An arginine stands out at this site on the target, a helix-turn-helix transcriptional regulator from Pseudomonadota. It belongs to a helix and hydrogen-bonds to the backbone of the starting nanobody's CDR3 loop. All structures and binding effects described here are computed, and none has been measured.

Target sequence: MSPTPLRDQFTKRLKEARLAMGISQRELGRRIGLSEDVVSSRVTRYEQGTSEPDFATAGKMAAELGVPLAYLLADSDVLANVILAAARMPHAEQRRLATELKERAKRSSGAEQAECDSD

Starting nanobody: QVQLQESGGGLVQPGGSLRLSCAASGFTLSNSIMSWVRQAPGEGREWVSFIIVALNFTYYADSVKGRFTIARDNVKNTLYLLMDSLKSDDTAVYYCAKLAIAASVPDGYYWGQGTQVTVSS

Computed backbone of the complex, before any changes:
């Protein structure tokens, strides 16, 4: 069975971030304000992909796990890690990084190889 | 477990050069975002350079651009910082850092123990 890209990426990264934090599904559910009746079953279903959280709930989980929501949703591990690293930089450094990434993207996709290599 | 061990620091005159090494274990550099971060006495941390290894993308702070080069050796699983044209302002403890998923590690990175670089005449 081929995975659905968005759901599989989200469930994988949600579980990884929770385990890296060292907390249970029940504890994560508690931290985002789920009632004791549903705390572990709700988070279990999110991690298994049998239920999808709404944006508000996904945002709360991301905040409790110390990652941007965009990290959980990124469509590759490389992109996810770039997002996470950027989010942990001061805003001034984020602006510089964004400028440099745009420059690199122009040189890779549209610029002639010979001019780029001279620098 | 992730472990990072820096080496290669020391005392050097202005204008001199040093090569810092960061031996990594518990993970492979190839899928990592690795950083060199420095901290001078009484100062905050400064991200000096980082590399997104999978993209071969390197970044340098303006304060070191043109003087420092981040490099790696995937066979030795070792990150390097080649420092040229050193100035007294470069005096600091230099840390190797690996991006961590969990924010439960300090500032979201695994840190080495640091190596002292002192630039004085």
């Amino acid at each position: 069975m081929s995975p659905t890209p968005l759901r599989d990426q989200f469930t994988k990264r949600l579980k990884e971030a929770r385990l890296a934090m060292g907390i249970s599904q029940r504890e994560l559910g508690r931290r985002i304000g789920l009632s004791e009746d549903v705390v572990s079953s709700r988070v279990t279903r999110y991690e298994q992909g049998t239920s999808e959280p709404d944006f508000a709930t996904a945002g709360k989980m991301a905040a409790e796990l110390g990652v941007p929501l965009a990290y959980l949703l990124a469509d590759s591990d490389v992109l996810a890690n770039v997002i996470l690293a950027a989010a942990r930089m001061p805003h001034a450094e984020q602006r510089r990084l964004a400028t440099e990434l745009k420059e690199r993207a122009k040189r890779s996709s549209g610029a002639e190889q010979a001019e780029c290599d001279s620098d | 477990q992730v472990q990072l061990q820096e080496s290669g620091g020391g005392l050097v005159q202005p204008g001199g050069s040093l090569r810092l090494s960061c031996a990594a274990s518990g993970f492979t550099l190839s899928n990592s975002i690795m950083s060199w971060v420095r901290q001078a006495p009484g100062e905050g941390r400064e991200w000096v350079s980082f590399i997104i290894v999978a993209l071969n993308f390197t970044y340098y702070a303006d304060s070191v651009k043109g003087r420092f080069t981040i490099a790696r050796d995937n066979v030795k699983n070792t990150l390097y910082l080649l420092m040229d044209s050193l100035k007294s302002d470069d005096t600091a403890v230099y840390y190797c850092a690996k991006l961590a998923i969990a924010a439960s590690v300090p500032d979201g990175y695994y840190w080495g123990q640091g190596t002292q670089v002192t630039v004085s005449s």

Numbering runs sequentially along each chain, without an antibody scheme. The arginine is target R88, and its partners are binder A100, I101 and G108, with Y109 resting against it. The binder's CDR3 also reaches target A17, A20 and G66, while CDR2 covers a largely hydrophobic surface that includes target V78, V82, M89 and L97. Each mutant is compared with the parent sequence, the best design so far.

## Mutant 1: A103Q and G108Q

With A103Q and G108Q in CDR3, predicted binding is greatly reduced. In the parent, A103 touches target G66 and the G108 backbone bonds to target R88. The mutant cannot be placed reliably. The longer glutamines may crowd the loop, though their effects cannot be separated.

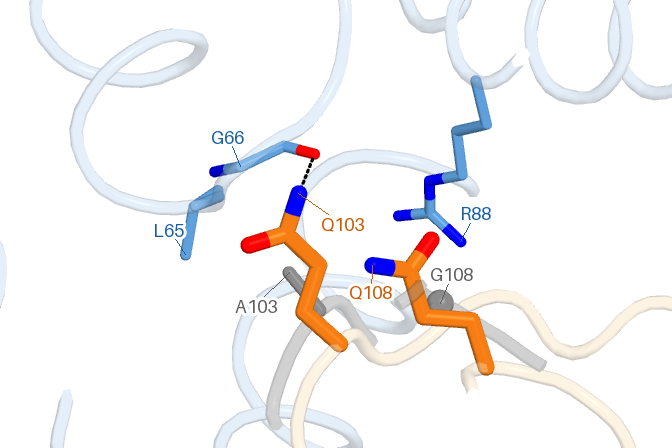
A103Q and G108Q, with old side chains in gray, new ones in orange, and target L65, G66 and R88 in blue. The close-ups each come from a single predicted structure, whose polar contacts are dashed; the description keeps to bonds found in a majority of the models.

## Mutant 2: G108W

G108W alone is predicted to impair binding severely. The largest side chain replaces a glycine whose backbone meets target R88, and no dependable pose results. Glycine permits a close approach and unusual backbone angles, either of which this loop may need.

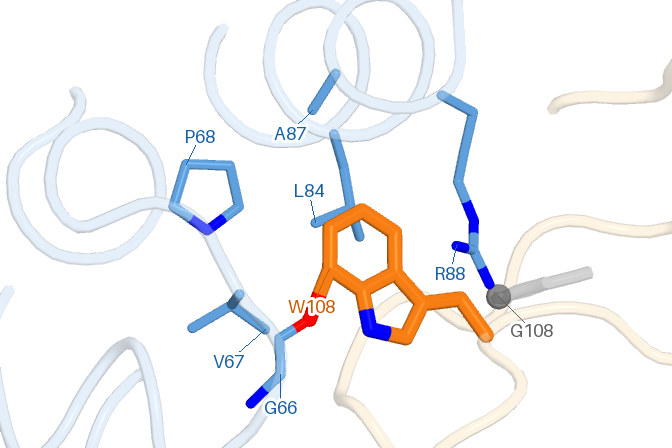
G108W among target G66, V67, P68, L84, A87 and R88.

## Mutant 3: A100D and S104A

The modelled interaction gets weaker with A100D and S104A in CDR3. A100 bonds to target R88 through its backbone, whereas S104 has no steady partner on the target. An aspartate might seem a good match for arginine, but the mutant's placement is uncertain, and neither mutation is tested alone.

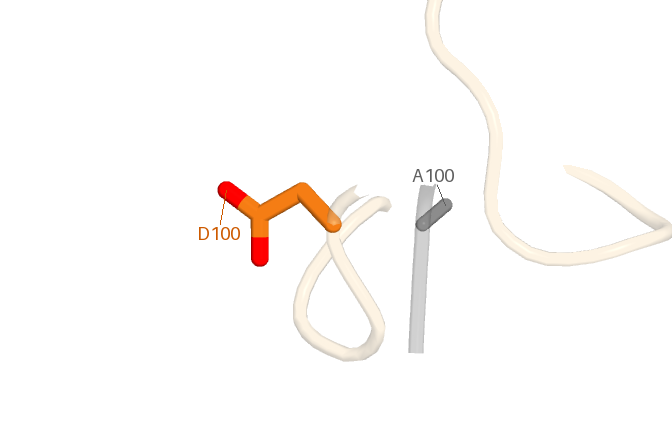
A100D, with no target residue near enough to be drawn.

## Mutant 4: L99F and A102E

Combining L99F and A102E in CDR3 sharply reduces predicted binding. The parent's L99 fits against target N81, L84 and A85, and A102 lies on target A20. No clear binding mode survives. The rigid ring may fit the helix poorly, the added charge may be unwelcome, or both.

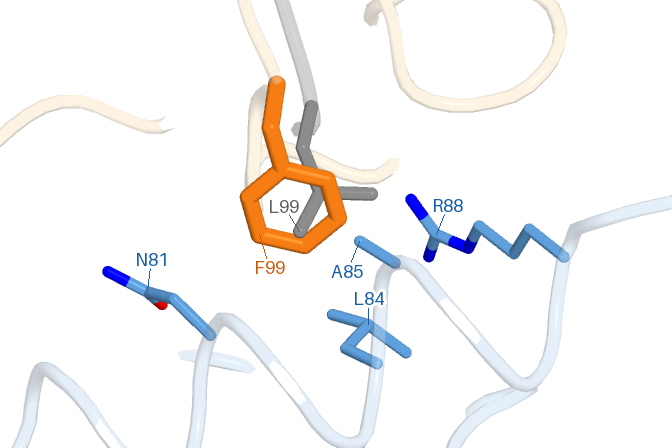
L99F beside target N81, L84, A85 and R88.

## Mutant 5: I33N and A103W

I33N in CDR1 and A103W in CDR3 make the modelled interaction much weaker. I33 ordinarily covers target N81, V82 and A85, while A103 sits against target G66. The mutant makes the first position polar and the second bulky. Either could be costly, but without a trustworthy pose the cause stays open.

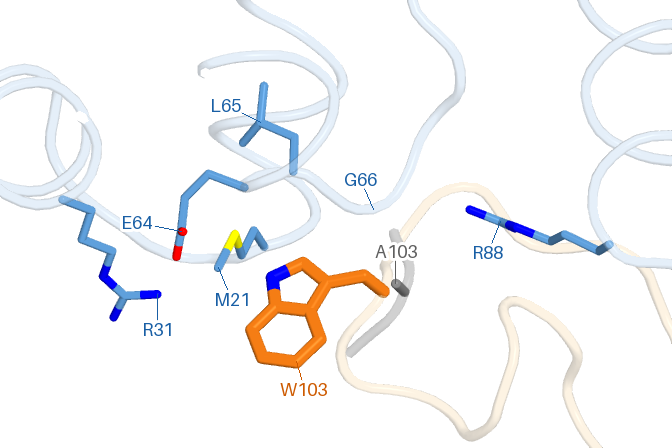
A103W with target M21, R31, E64, L65, G66 and R88.

## Mutant 6: I33V

Predicted binding is essentially unchanged by I33V. Valine, one carbon smaller but still branched and hydrophobic, keeps the contact with target N81 and gives up those with V82 and A85. The extra reach of isoleucine appears to add little. The parent sequence retains I33.

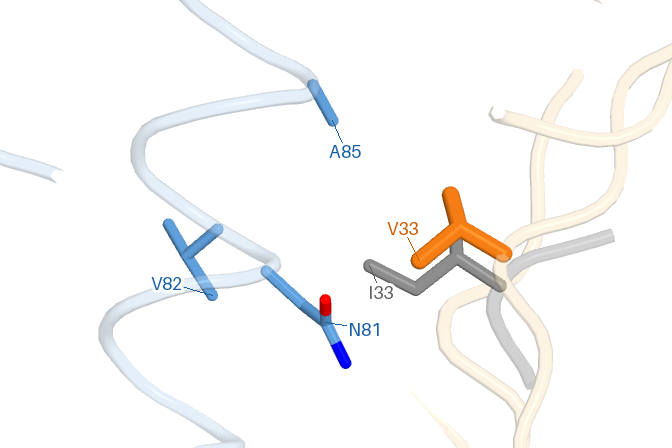
I33V facing target N81, V82 and A85.

## Mutant 7: A102D

A102D is predicted to impair binding. A methyl group resting on target A20 becomes a charged side chain, and the complex is no longer modelled with confidence. One possible cost is stripping water from a carboxylate beside a nonpolar patch, at least as this parent holds the loop.

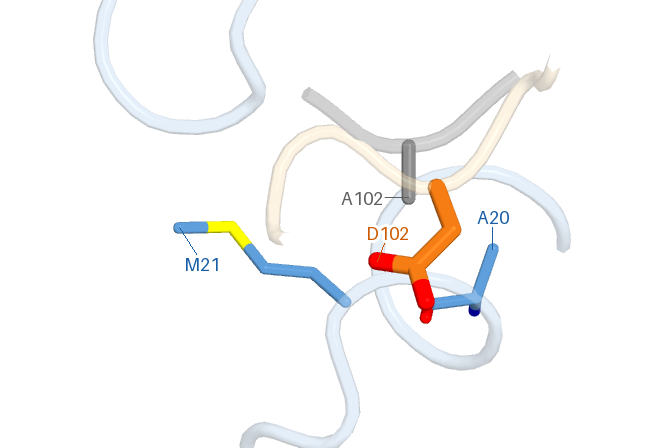
A102D next to target A20 and M21.

## Mutant 8: A102G and G108A

Together, A102G and G108A greatly reduce predicted binding. The pair removes the methyl that touches target A20 and adds one where the loop bonds to target R88, leaving the pose unresolved. Position 108 may resist even a small side chain, but a looser backbone at 102 could also contribute.

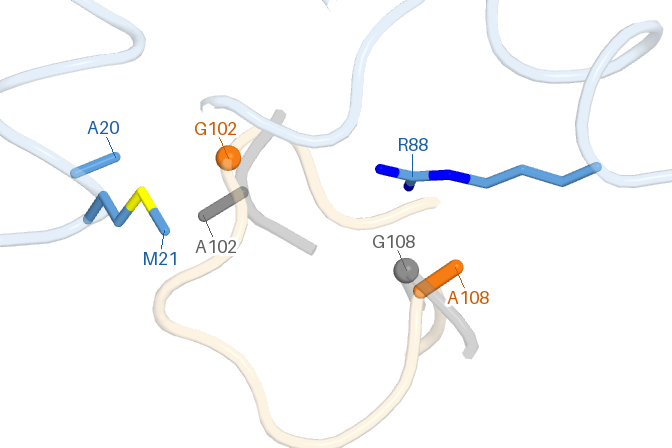
A102G and G108A with target A20, M21 and R88.

## Mutant 9: G108D

The modelled interaction gets far weaker with G108D. Although the parent's glycine bonds to the positively charged target R88, an acid here yields no reliable complex. As with tryptophan, a plausible reading is that the loop depends on glycine's size or flexibility, for which an opposite charge is no substitute.

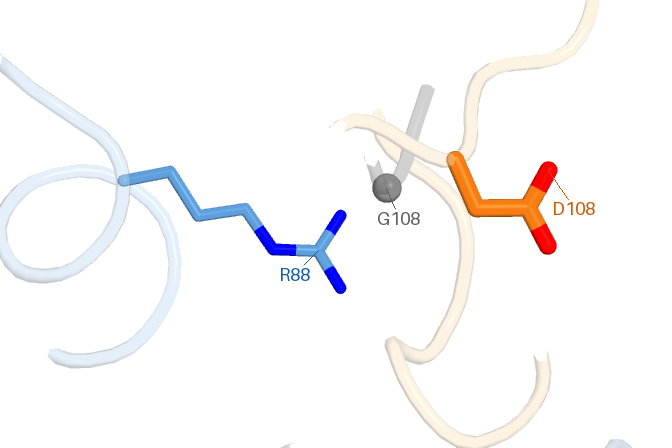
G108D beside target R88.

## Mutant 10: A100Y

A100Y reduces predicted binding. The tyrosine keeps the backbone bond to target R88, leans on target A20 and hydrogen-bonds to that alanine's backbone. Nearby, binder A102 gains target M21 while binder A103 loses target G66. The added contacts do not explain the decline, although the changes around them suggest a shifted loop.

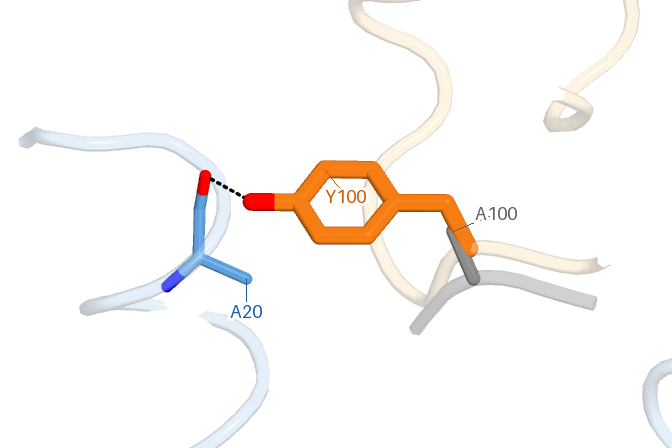
A100Y against target A20.

## Mutant 11: L55H

L55H in CDR2 is predicted to improve binding greatly. Leucine touches only target V78. Histidine keeps that contact, extends to target D77 and forms a hydrogen bond with target N81. A ring that can both pack and hydrogen-bond probably suits this mixed polar and nonpolar surface.

The change also spreads across the interface. Binder W47, in the framework, now meets target M89 and P90, and binder I52 meets target N81. Binder I33, F57 and L99 lose target A85, R104 and N81, respectively. Some of the gain may therefore come from a reseating of the nanobody. This mutant becomes the parent sequence.

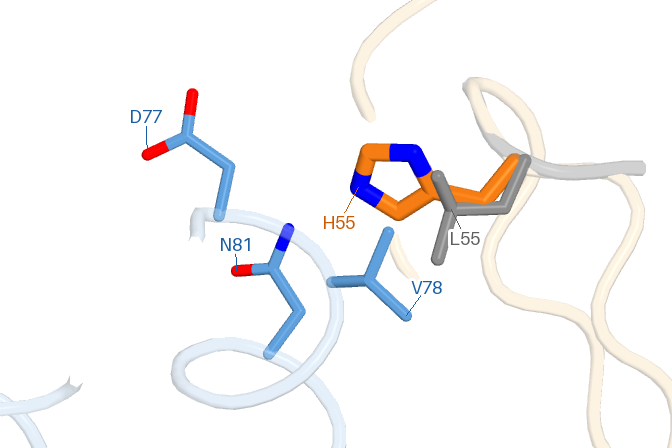
L55H with target D77, V78 and N81, the old binder laid onto the new pose.

## Mutant 12: A102D with H55

On the new parent, A102D leaves predicted binding about the same. Alanine here touches target A20 and M21, and aspartate keeps only M21. Binder I101 gains target L84 but loses its backbone bond to target R88, and the backbone bond between binder A103 and target L65 also goes. The acid seems better tolerated in this setting, but it is not carried forward.

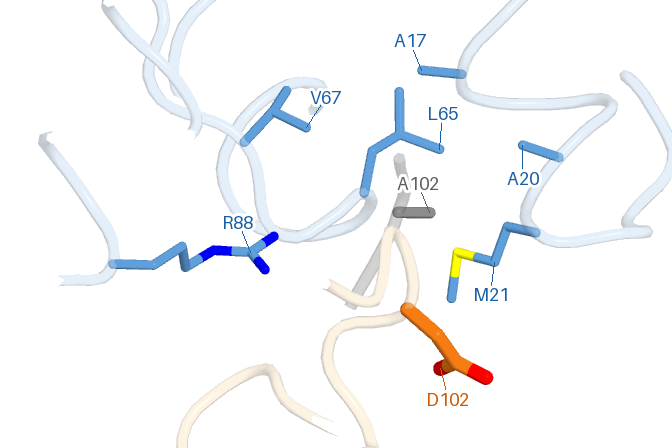
A102D with target A17, A20, M21, L65, V67 and R88.

## Mutant 13: G108W with H55

G108W on this parent makes the modelled interaction weaker. This time the tryptophan can be placed, lying against target G66 and R88, and binder A102 picks up target A17. The backbone hydrogen bond from position 108 to target R88 disappears, however. The new packing apparently does not repay the loss of glycine's geometry.

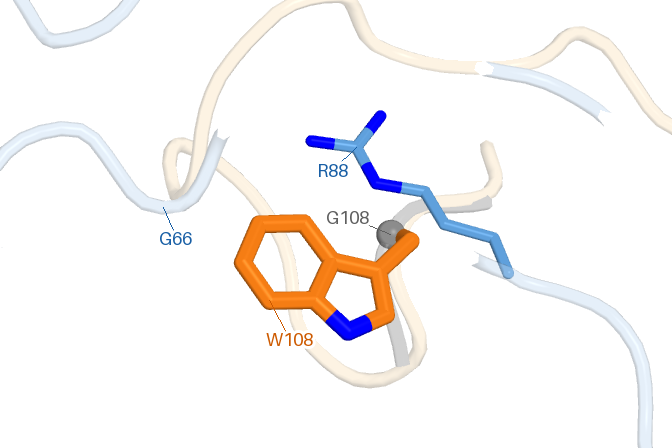
G108W alongside target G66 and R88.

## Mutant 14: I33V and A103G

Predicted binding is improved by I33V together with A103G. Both positions keep their contacts: V33 touches target N81, and G103 bonds backbone to backbone with target L65. Elsewhere, binder E46 reaches target E93, and binder I52 and F57 gain target V78. Binder F50, I52 and F57 lose target A85, V82 and L101, respectively.

Glycine may let the loop meet target L65 with less strain. I33V alone is neutral, but on a different parent, so the credit cannot be assigned firmly. Both mutations enter the parent sequence.

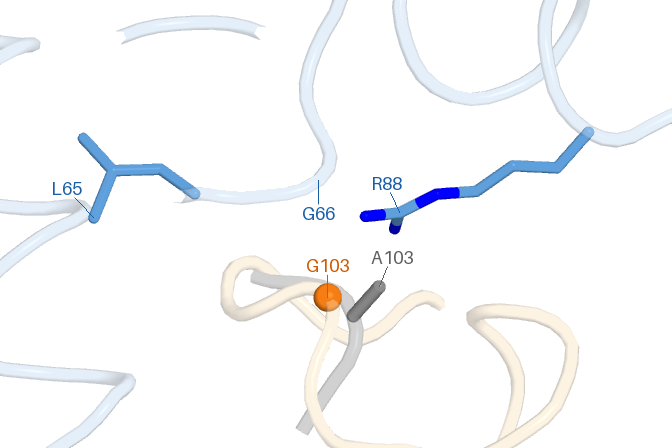
A103G near target L65, G66 and R88.

## Mutant 15: Y109V

Y109V in CDR3 is predicted to impair binding heavily. The parent's tyrosine lies against target R88 and hydrogen-bonds to the backbone of target A85. Valine is much shorter and has neither ring nor hydroxyl, so it probably cannot fill either role. The mutant finds no convincing pose.

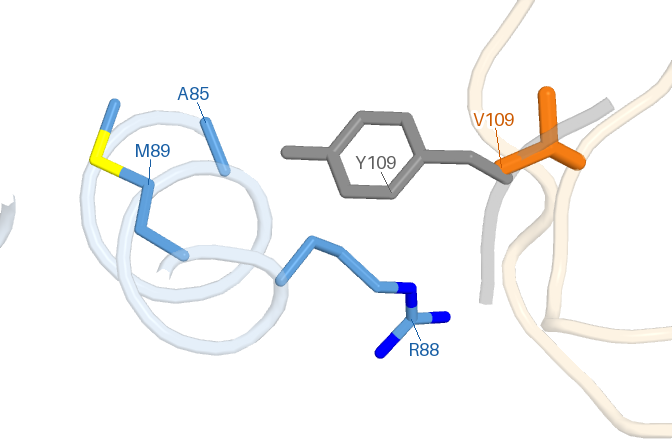
Y109V beside target A85, R88 and M89.

## Mutant 16: Y109R

With Y109R, the modelled interaction gets much weaker. Arginine has length and hydrogen-bond donors, but it would put a positive charge where the aromatic ring meets target R88. Its placement is uncertain, so repulsion is only a possibility. Taken with valine, the result suggests that tyrosine's ring, its hydroxyl or both are needed.

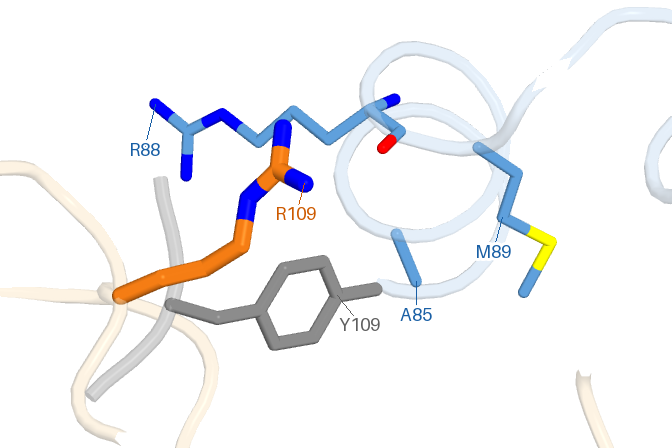
Y109R laid onto the earlier design's pose, with target A85, R88 and M89.

## Mutant 17: A102D with V33, H55 and G103

A102D on the current parent improves predicted binding. Aspartate stays on target A20 and lets go of target M21, while binder I101 loses its backbone bond to target R88. These losses do not account for a gain. The neighboring G103 may help the loop accommodate the acid, which would fit the less favorable results when position 103 is alanine. D102 joins the parent sequence.

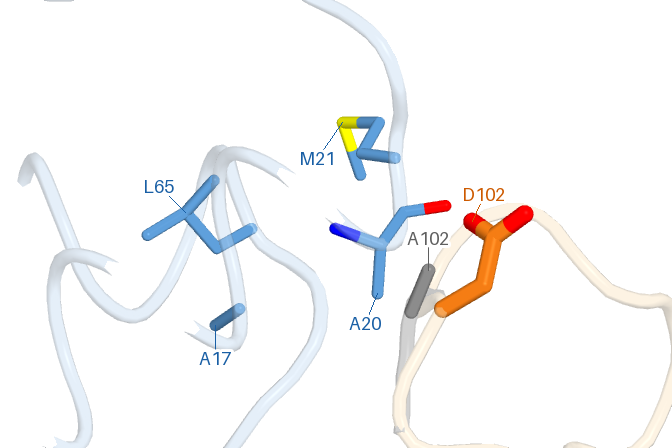
A102D among target A17, A20, M21 and L65.

## Mutant 18: F57N

Predicted binding is drastically reduced by F57N in CDR2. Phenylalanine covers target V78 and V82, and a small polar amide is probably a poor partner for these hydrophobic side chains. The mutant has no well-defined pose, and F57 stays.

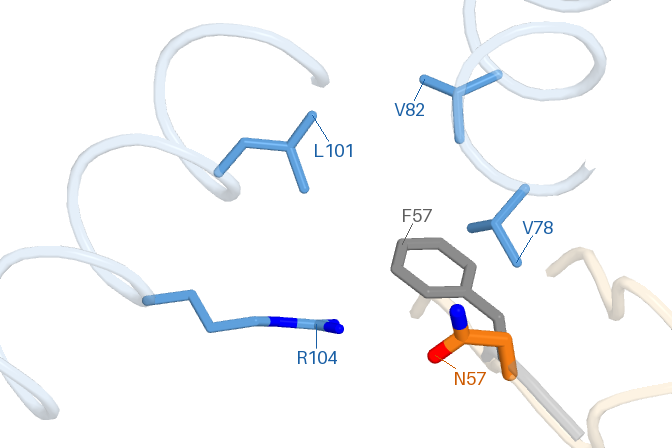
F57N laid onto the earlier design's pose, with target V78, V82, L101 and R104.

## The resulting design

The best design is mutant 17, which carries I33V, L55H, A102D and A103G. Its predicted binding is greatly improved over the starting nanobody, and its interface is modelled with confidence.

Final sequence: QVQLQESGGGLVQPGGSLRLSCAASGFTLSNSVMSWVRQAPGEGREWVSFIIVAHNFTYYADSVKGRFTIARDNVKNTLYLLMDSLKSDDTAVYYCAKLAIDGSVPDGYYWGQGTQVTVSS

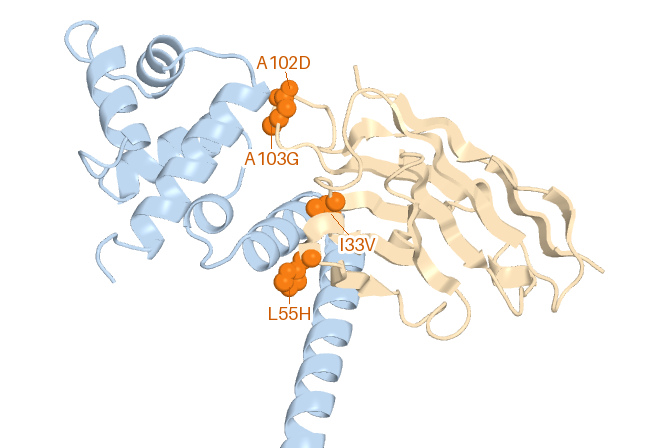
The whole final complex, with the target in pale blue, the binder in pale orange and the side chains that differ from the start as orange spheres.

## What the predictions favor

Around target R88, the predictions favor a CDR3 that offers backbone hydrogen bonds from A100 and G108, with tyrosine at 109 to cover the arginine and bond to target A85. Binder L99 and I101 add aliphatic packing on target L84 and A85 and on target A17 and A20. Glycine at 103, adopted alongside valine at 33, preserves the backbone pairing with target L65. Aspartate at 102 helps only in the background that contains those mutations and H55.

Along the helix bearing target V78, N81 and V82, the favored binder has hydrophobic residues at 33 and 52, phenylalanine at 57, and histidine at 55, the mutation with the largest predicted gain. The interface continues through binder W47, F50 and Y59 onto target M89, P90 and L97. The backbone of binder T58 bonds to target R104, and binder K65 forms a salt bridge with target E100, although it also lies near the like-charged target R107. These outer positions are untested by mutation.

The predictions argue against replacing binder G108 or Y109, putting a small polar residue at 57, or adding bulk at 100. Large side chains at 99 and 103 are also suspect, though they appear only in paired mutations. In CDR3, keeping the backbone's fit to the target seems to matter more than adding side-chain contacts.